Q: What chemical problem does a nanobody face on the Pop8-like domain-containing protein of Yarrowia ribonucleases P/MRP?

A: The site is mostly beta strand, with hydrophobic side chains among polar and charged ones. A binder must cover the former without stranding the latter. All structures and outcomes here are computed, not measured.

Q: The target is: MHSKVVTQPEWSYFELELTTENNRSQGSLFDILTWNRTITAALSQLYGQVGEALHFDILQHFFAGKRQACIVRVPSDCRDKFQAAVAGFQGSLDSLGSGDLQCGILVVRVSNSMVGVCGPRRF

The starting nanobody is: QVQLQESGGGLVQAGGSLRLSCKASGIPIEDYAMTWYRQAPGKERELVALISDDGYALTVDSVKGRFTISRDNVQNTVYLEMNNLKPEDTAVYYCNASNLQTGESYWGQGTQVTVSS

With each chain numbered sequentially, where do they meet?

A: The binder's CDR2 lies across target Y13, E15, L59, Q60, I71, R73 and S111. Its CDR3 reaches target L59, and its framework Q60. Each trial mutates the parent, the best binder so far.

Q: What does D53W do in CDR2?

A: It is predicted to be damaging. Binder D53 forms a salt bridge with target R73, and the tryptophan variant has no reliable pose. Lost charge or added bulk could be responsible.

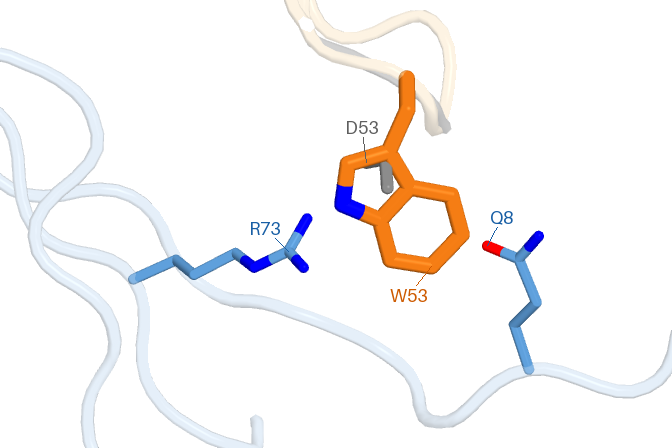
D53W overlaid on the parent's pose near target Q8 and R73, with the old side chain gray, the new orange and target residues blue. Throughout, dashed lines are the polar contacts of just the one model drawn; only those that persist from model to model count as bonds in the text.

Q: And L50N with Y56I, both in CDR2?

A: The pair ranks far lower. Binder L50 packs against target L59 and Q60, and Y56 against target Y13 and S111. One becomes polar, the other loses its ring, and placement turns uncertain. Neither can be blamed individually.

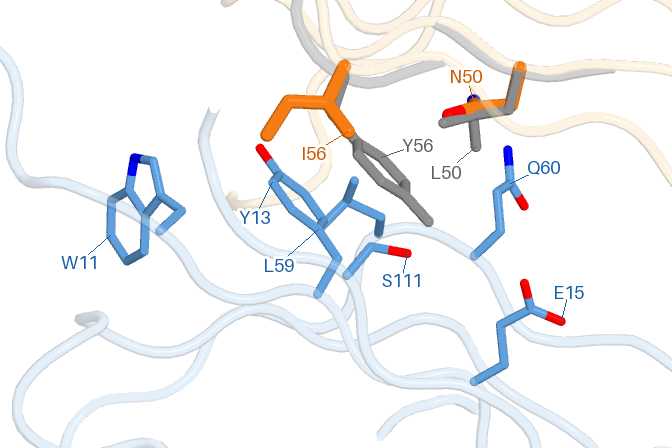
L50N and Y56I on the parent's pose, near target Y13, L59, Q60 and S111.

Q: What about L50Y with Y56P?

A: This is a much poorer predicted binder, with no dependable pose. Tyrosine may crowd the leucine's space beside target L59 and Q60, while proline removes the ring against Y13 and constrains the backbone.

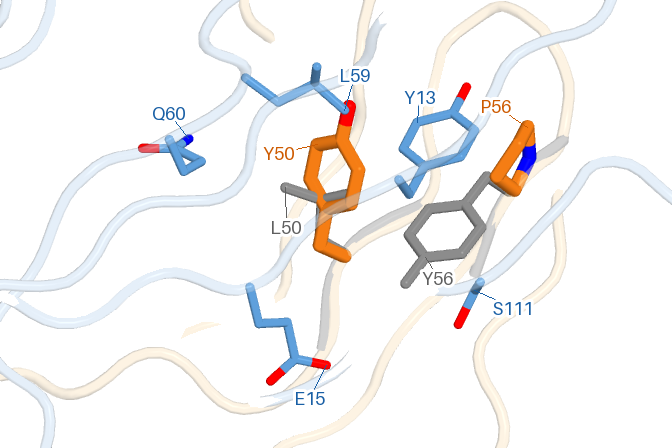
L50Y and Y56P on the parent's pose, near target Y13, L59 and Q60.

Q: How does Y56L fare with L100Y in CDR3?

A: Together they are predicted to destabilize the complex greatly. The binder gives up its ring against target Y13 and enlarges the residue resting on L59. No clear pose emerges, and either mutation could be the cause.

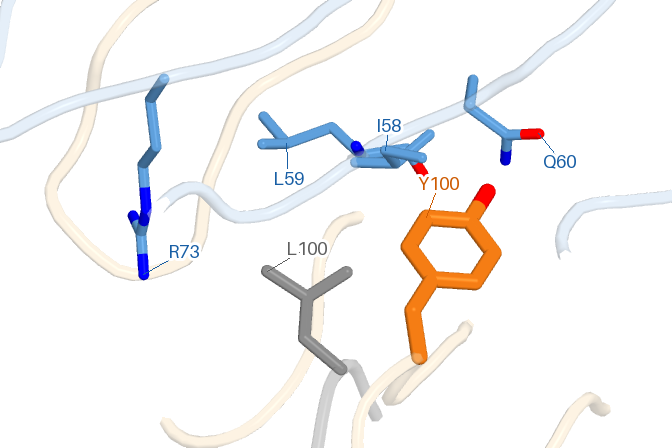
L100Y on the parent's pose, near target L59 and R73.

Q: Back in CDR2, what of D53M?

A: It ranks lower, without a trustworthy pose. Like tryptophan, methionine offers target R73 a larger, hydrophobic neighbor in place of a salt bridge. The starting design remains the parent.

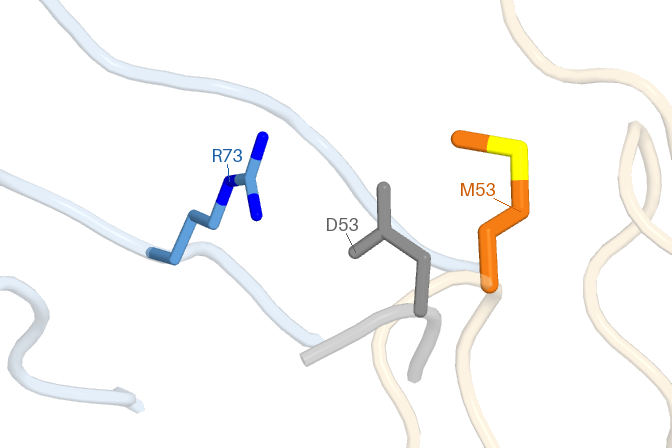
D53M beside target R73.

Q: What happens with S98F in CDR3?

A: It is predicted to be advantageous and carries forward. Serine has no persistent target contact, whereas phenylalanine packs against target I32, L59, Q60 and H61, plausibly covering unused hydrophobic surface. The pose shifts too: binder Y37 meets target F62, L50 reaches I71 and Y56 hydrogen bonds to S111, while L47 leaves Q60.

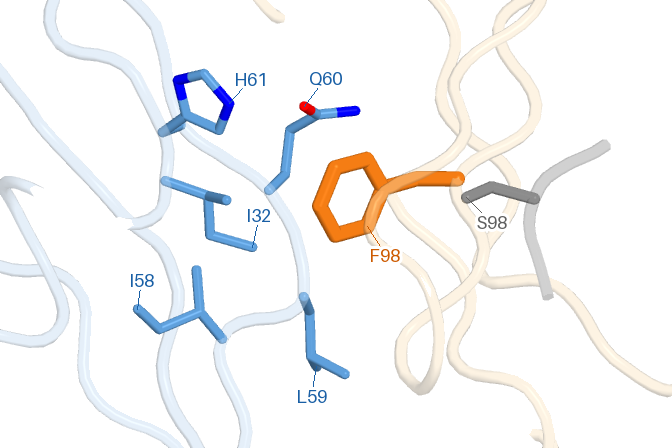
S98F among target I32, L59, Q60 and H61.

Q: And T59D in CDR2 with L100I in CDR3?

A: The pair ranks higher, and both mutations enter the parent. The contacts do not explain why. Binder position 59 loses its backbone hydrogen bond to target R109, and I100 packs against target D57 and L59 just as leucine does.

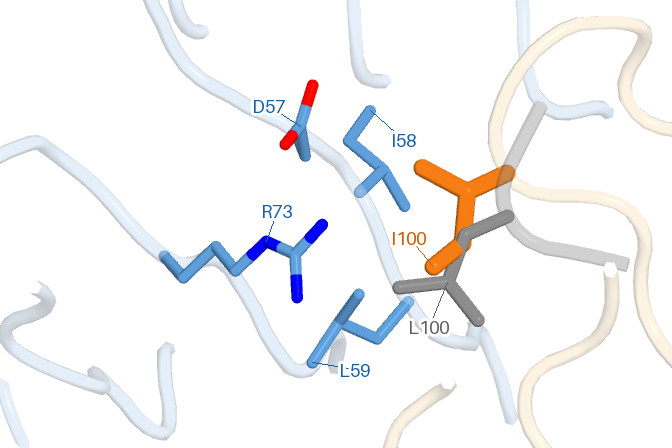
L100I beside target D57 and L59.

Q: What does A33T do in CDR1?

A: It makes a better predicted binder and is kept. Threonine preserves alanine's packing on target L59 and adds a hydrogen bond to that residue's backbone. This seems to outweigh the losses: binder L50's packing on L59, and hydrogen bonds from binder D54 to target W11 and from Y56 to S111.

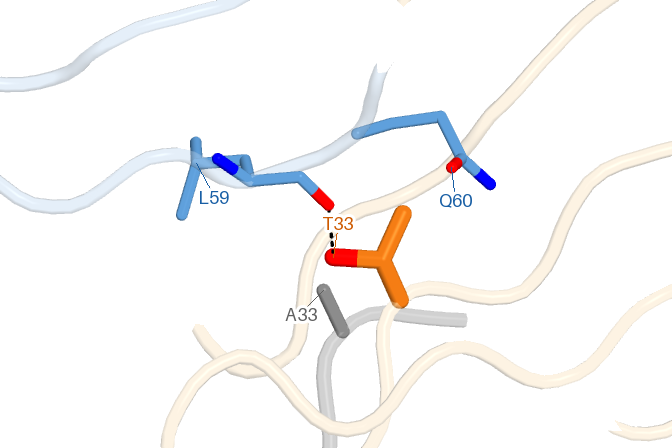
A33T beside target L59 and Q60.

Q: How about S52A in CDR2?

A: It is predicted to be tolerated, with no clear gain, so the parent stands. Both side chains pack against target L59, suggesting the hydroxyl is dispensable, although binder Y56 loses its packing on target S111.

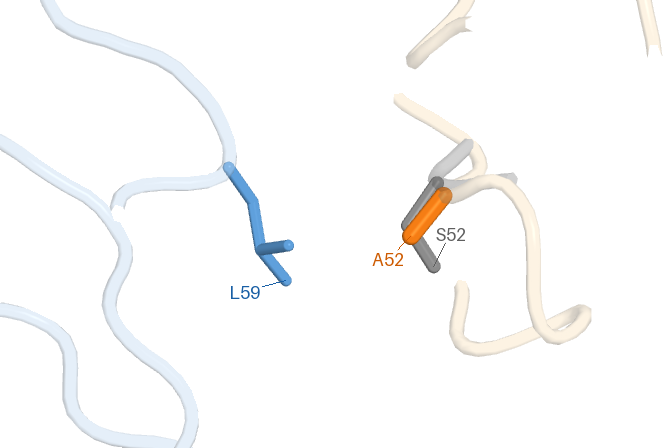
S52A beside target L59.

Q: And L58P, further along CDR2?

A: The variant ranks far lower and has no reliable pose. Binder L58 lies against target E15 and I71. Proline probably cannot reach as far and may distort the binder's backbone.

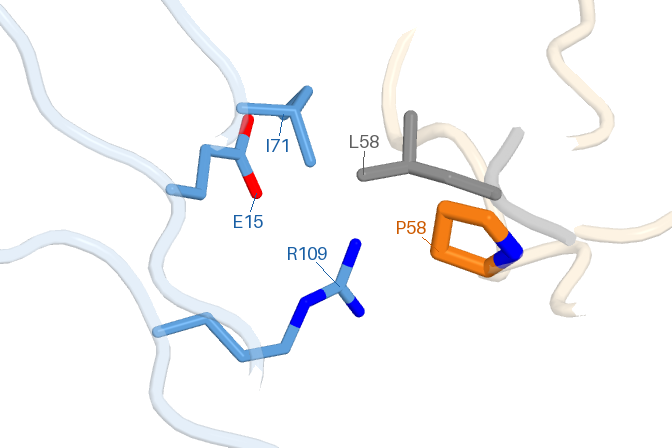
L58P on the parent's pose, near target E15, I71 and R109.

Q: What follows from L50R?

A: It is predicted to be severely damaging. Binder L50 packs against target Q60, while the arginine variant cannot be placed with confidence. A long, charged side chain may be hard to accommodate there.

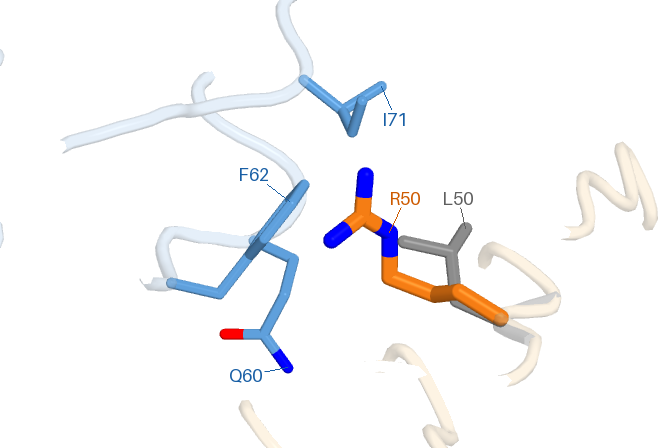
L50R on the parent's pose, near target Q60, F62 and I71.

Q: What about D53N?

A: It ranks about level, and the parent stays. The salt bridge disappears, leaving asparagine only grazing target L59 and R73. Given the tryptophan and methionine results, being small and polar may matter more than charge. However, in this parent binder D54 also pairs with R73, which could cushion the loss.

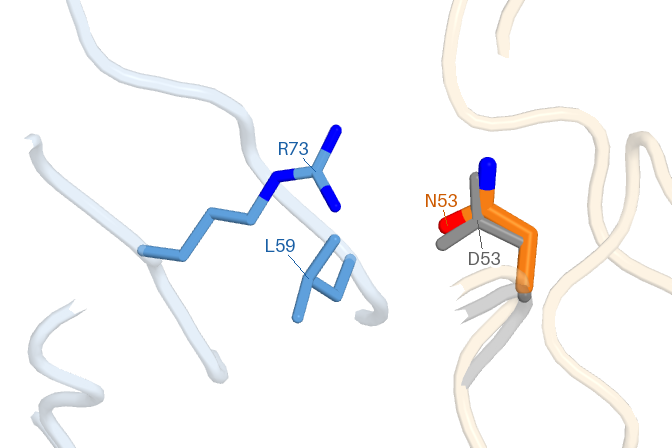
D53N near target L59 and R73.

Q: How do S52F and D54F fare together in CDR2?

A: They make a far poorer predicted binder, with an uncertain pose. Binder S52 rests on target L59, while D54 packs against and hydrogen bonds to Y13, besides pairing with R73. Phenylalanines could crowd this region and cannot supply those polar bonds.

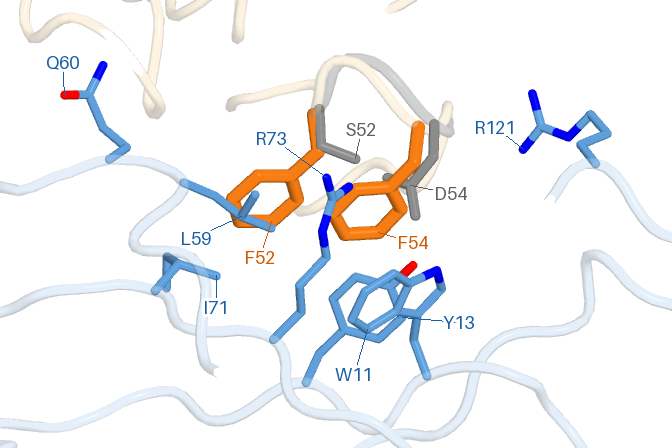
S52F and D54F on the parent's pose, near target Y13, L59 and R73.

Q: And Y56W with L58F?

A: The pair is predicted to be tolerated, leaving the parent unchanged. Binder W56 keeps target Y13 and trades S111 for I71. Binder F58 retains target E15 and I71 and adds R109. Binder L50 also regains target I71, and D59 makes a backbone hydrogen bond to R109. Larger rings apparently fit, but extra contacts bring no clear predicted benefit.

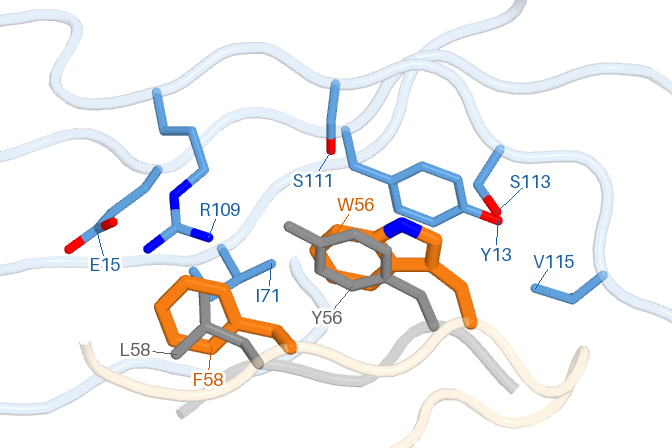
Y56W and L58F near target Y13, E15, I71, R109 and S111.

Q: What does L50Y do alone?

A: It is predicted to destabilize the complex sharply, even without Y56P. Leucine's packing on target Q60 gives way to an unresolved pose. Together with the arginine result, this suggests limited room at binder position 50.

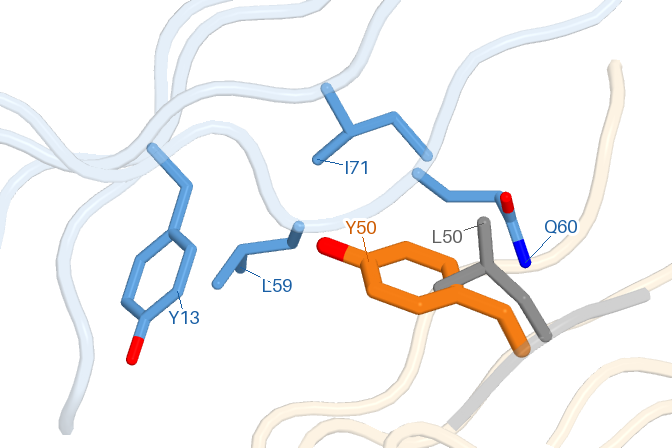
L50Y on the parent's pose, near target L59, Q60 and I71.

Q: What about D54N with F98I?

A: This ranks lower. Binder N54 still hydrogen bonds to target Y13 but stops packing against it, and the R73 salt bridge becomes a hydrogen bond. Binder I98 only brushes target I32, L59, Q60 and H61, which phenylalanine covers. Either loss could matter, and binder I100 gaining target D57 and K64 escaping the like charge of R109 evidently do not compensate.

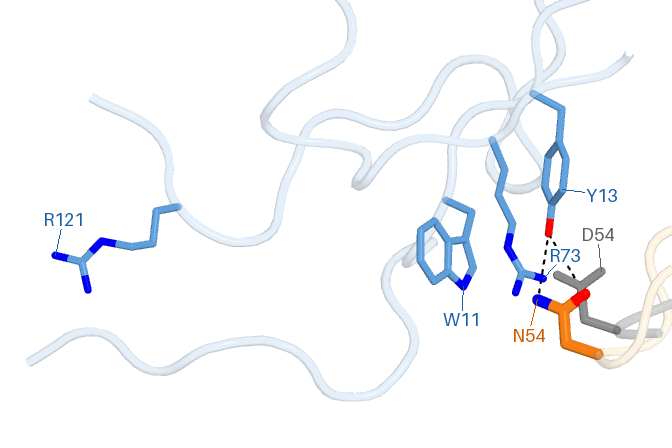
D54N near target Y13 and R73.

Q: And T35F in CDR1 with F98P?

A: The combination ranks far lower, with no dependable pose. It removes binder T35's hydroxyl, which hydrogen bonds to target Q60, and the ring spanning target I32, L59, Q60 and H61. Their separate costs are unknown.

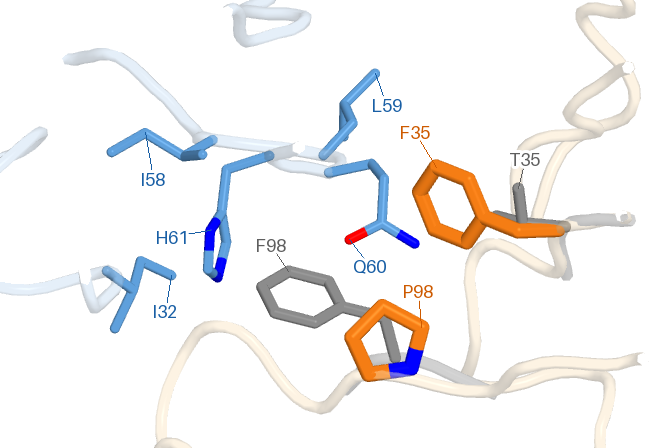
T35F and F98P on the parent's pose, near target I32, L59, Q60 and H61.

Q: Which design is best overall?

A: The one carrying A33T, T59D, S98F and L100I. It ranks far higher than the start, with a confidently predicted interface.

Its sequence is: QVQLQESGGGLVQAGGSLRLSCKASGIPIEDYTMTWYRQAPGKERELVALISDDGYALDVDSVKGRFTISRDNVQNTVYLEMNNLKPEDTAVYYCNAFNIQTGESYWGQGTQVTVSS

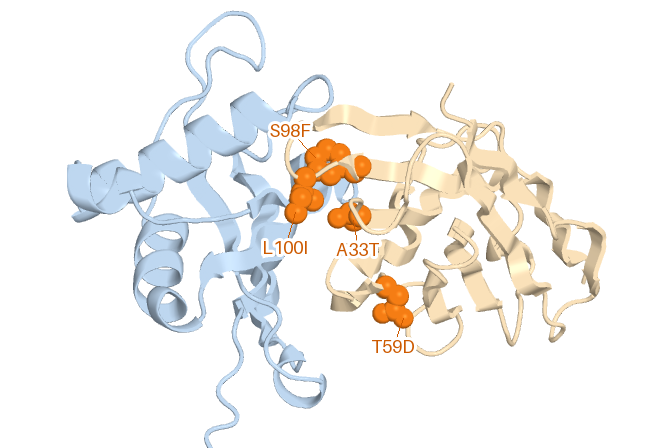
The final complex, with the target pale blue, the binder pale orange and changed side chains as orange spheres.

Q: What does this target want from a binder?

A: The predictions favor surrounding target L59 and Q60. Binder F98 supplies an aromatic ring, L50 and I100 aliphatic packing, and position 52 a small side chain. Binder T33 hydrogen bonds to the L59 backbone, and T35 and N96 to Q60.

Toward target Y13 and R73, they favor a small polar residue at binder 53 and an aromatic at 56, and support keeping D54, although 54 and 56 only ever change alongside other positions. Binder 58 suits leucine against target E15 and I71, or phenylalanine when paired with W56.

They disfavor tyrosine or arginine at binder 50, large hydrophobic residues at 53, phenylalanines at 52 and 54 together, and proline at 58.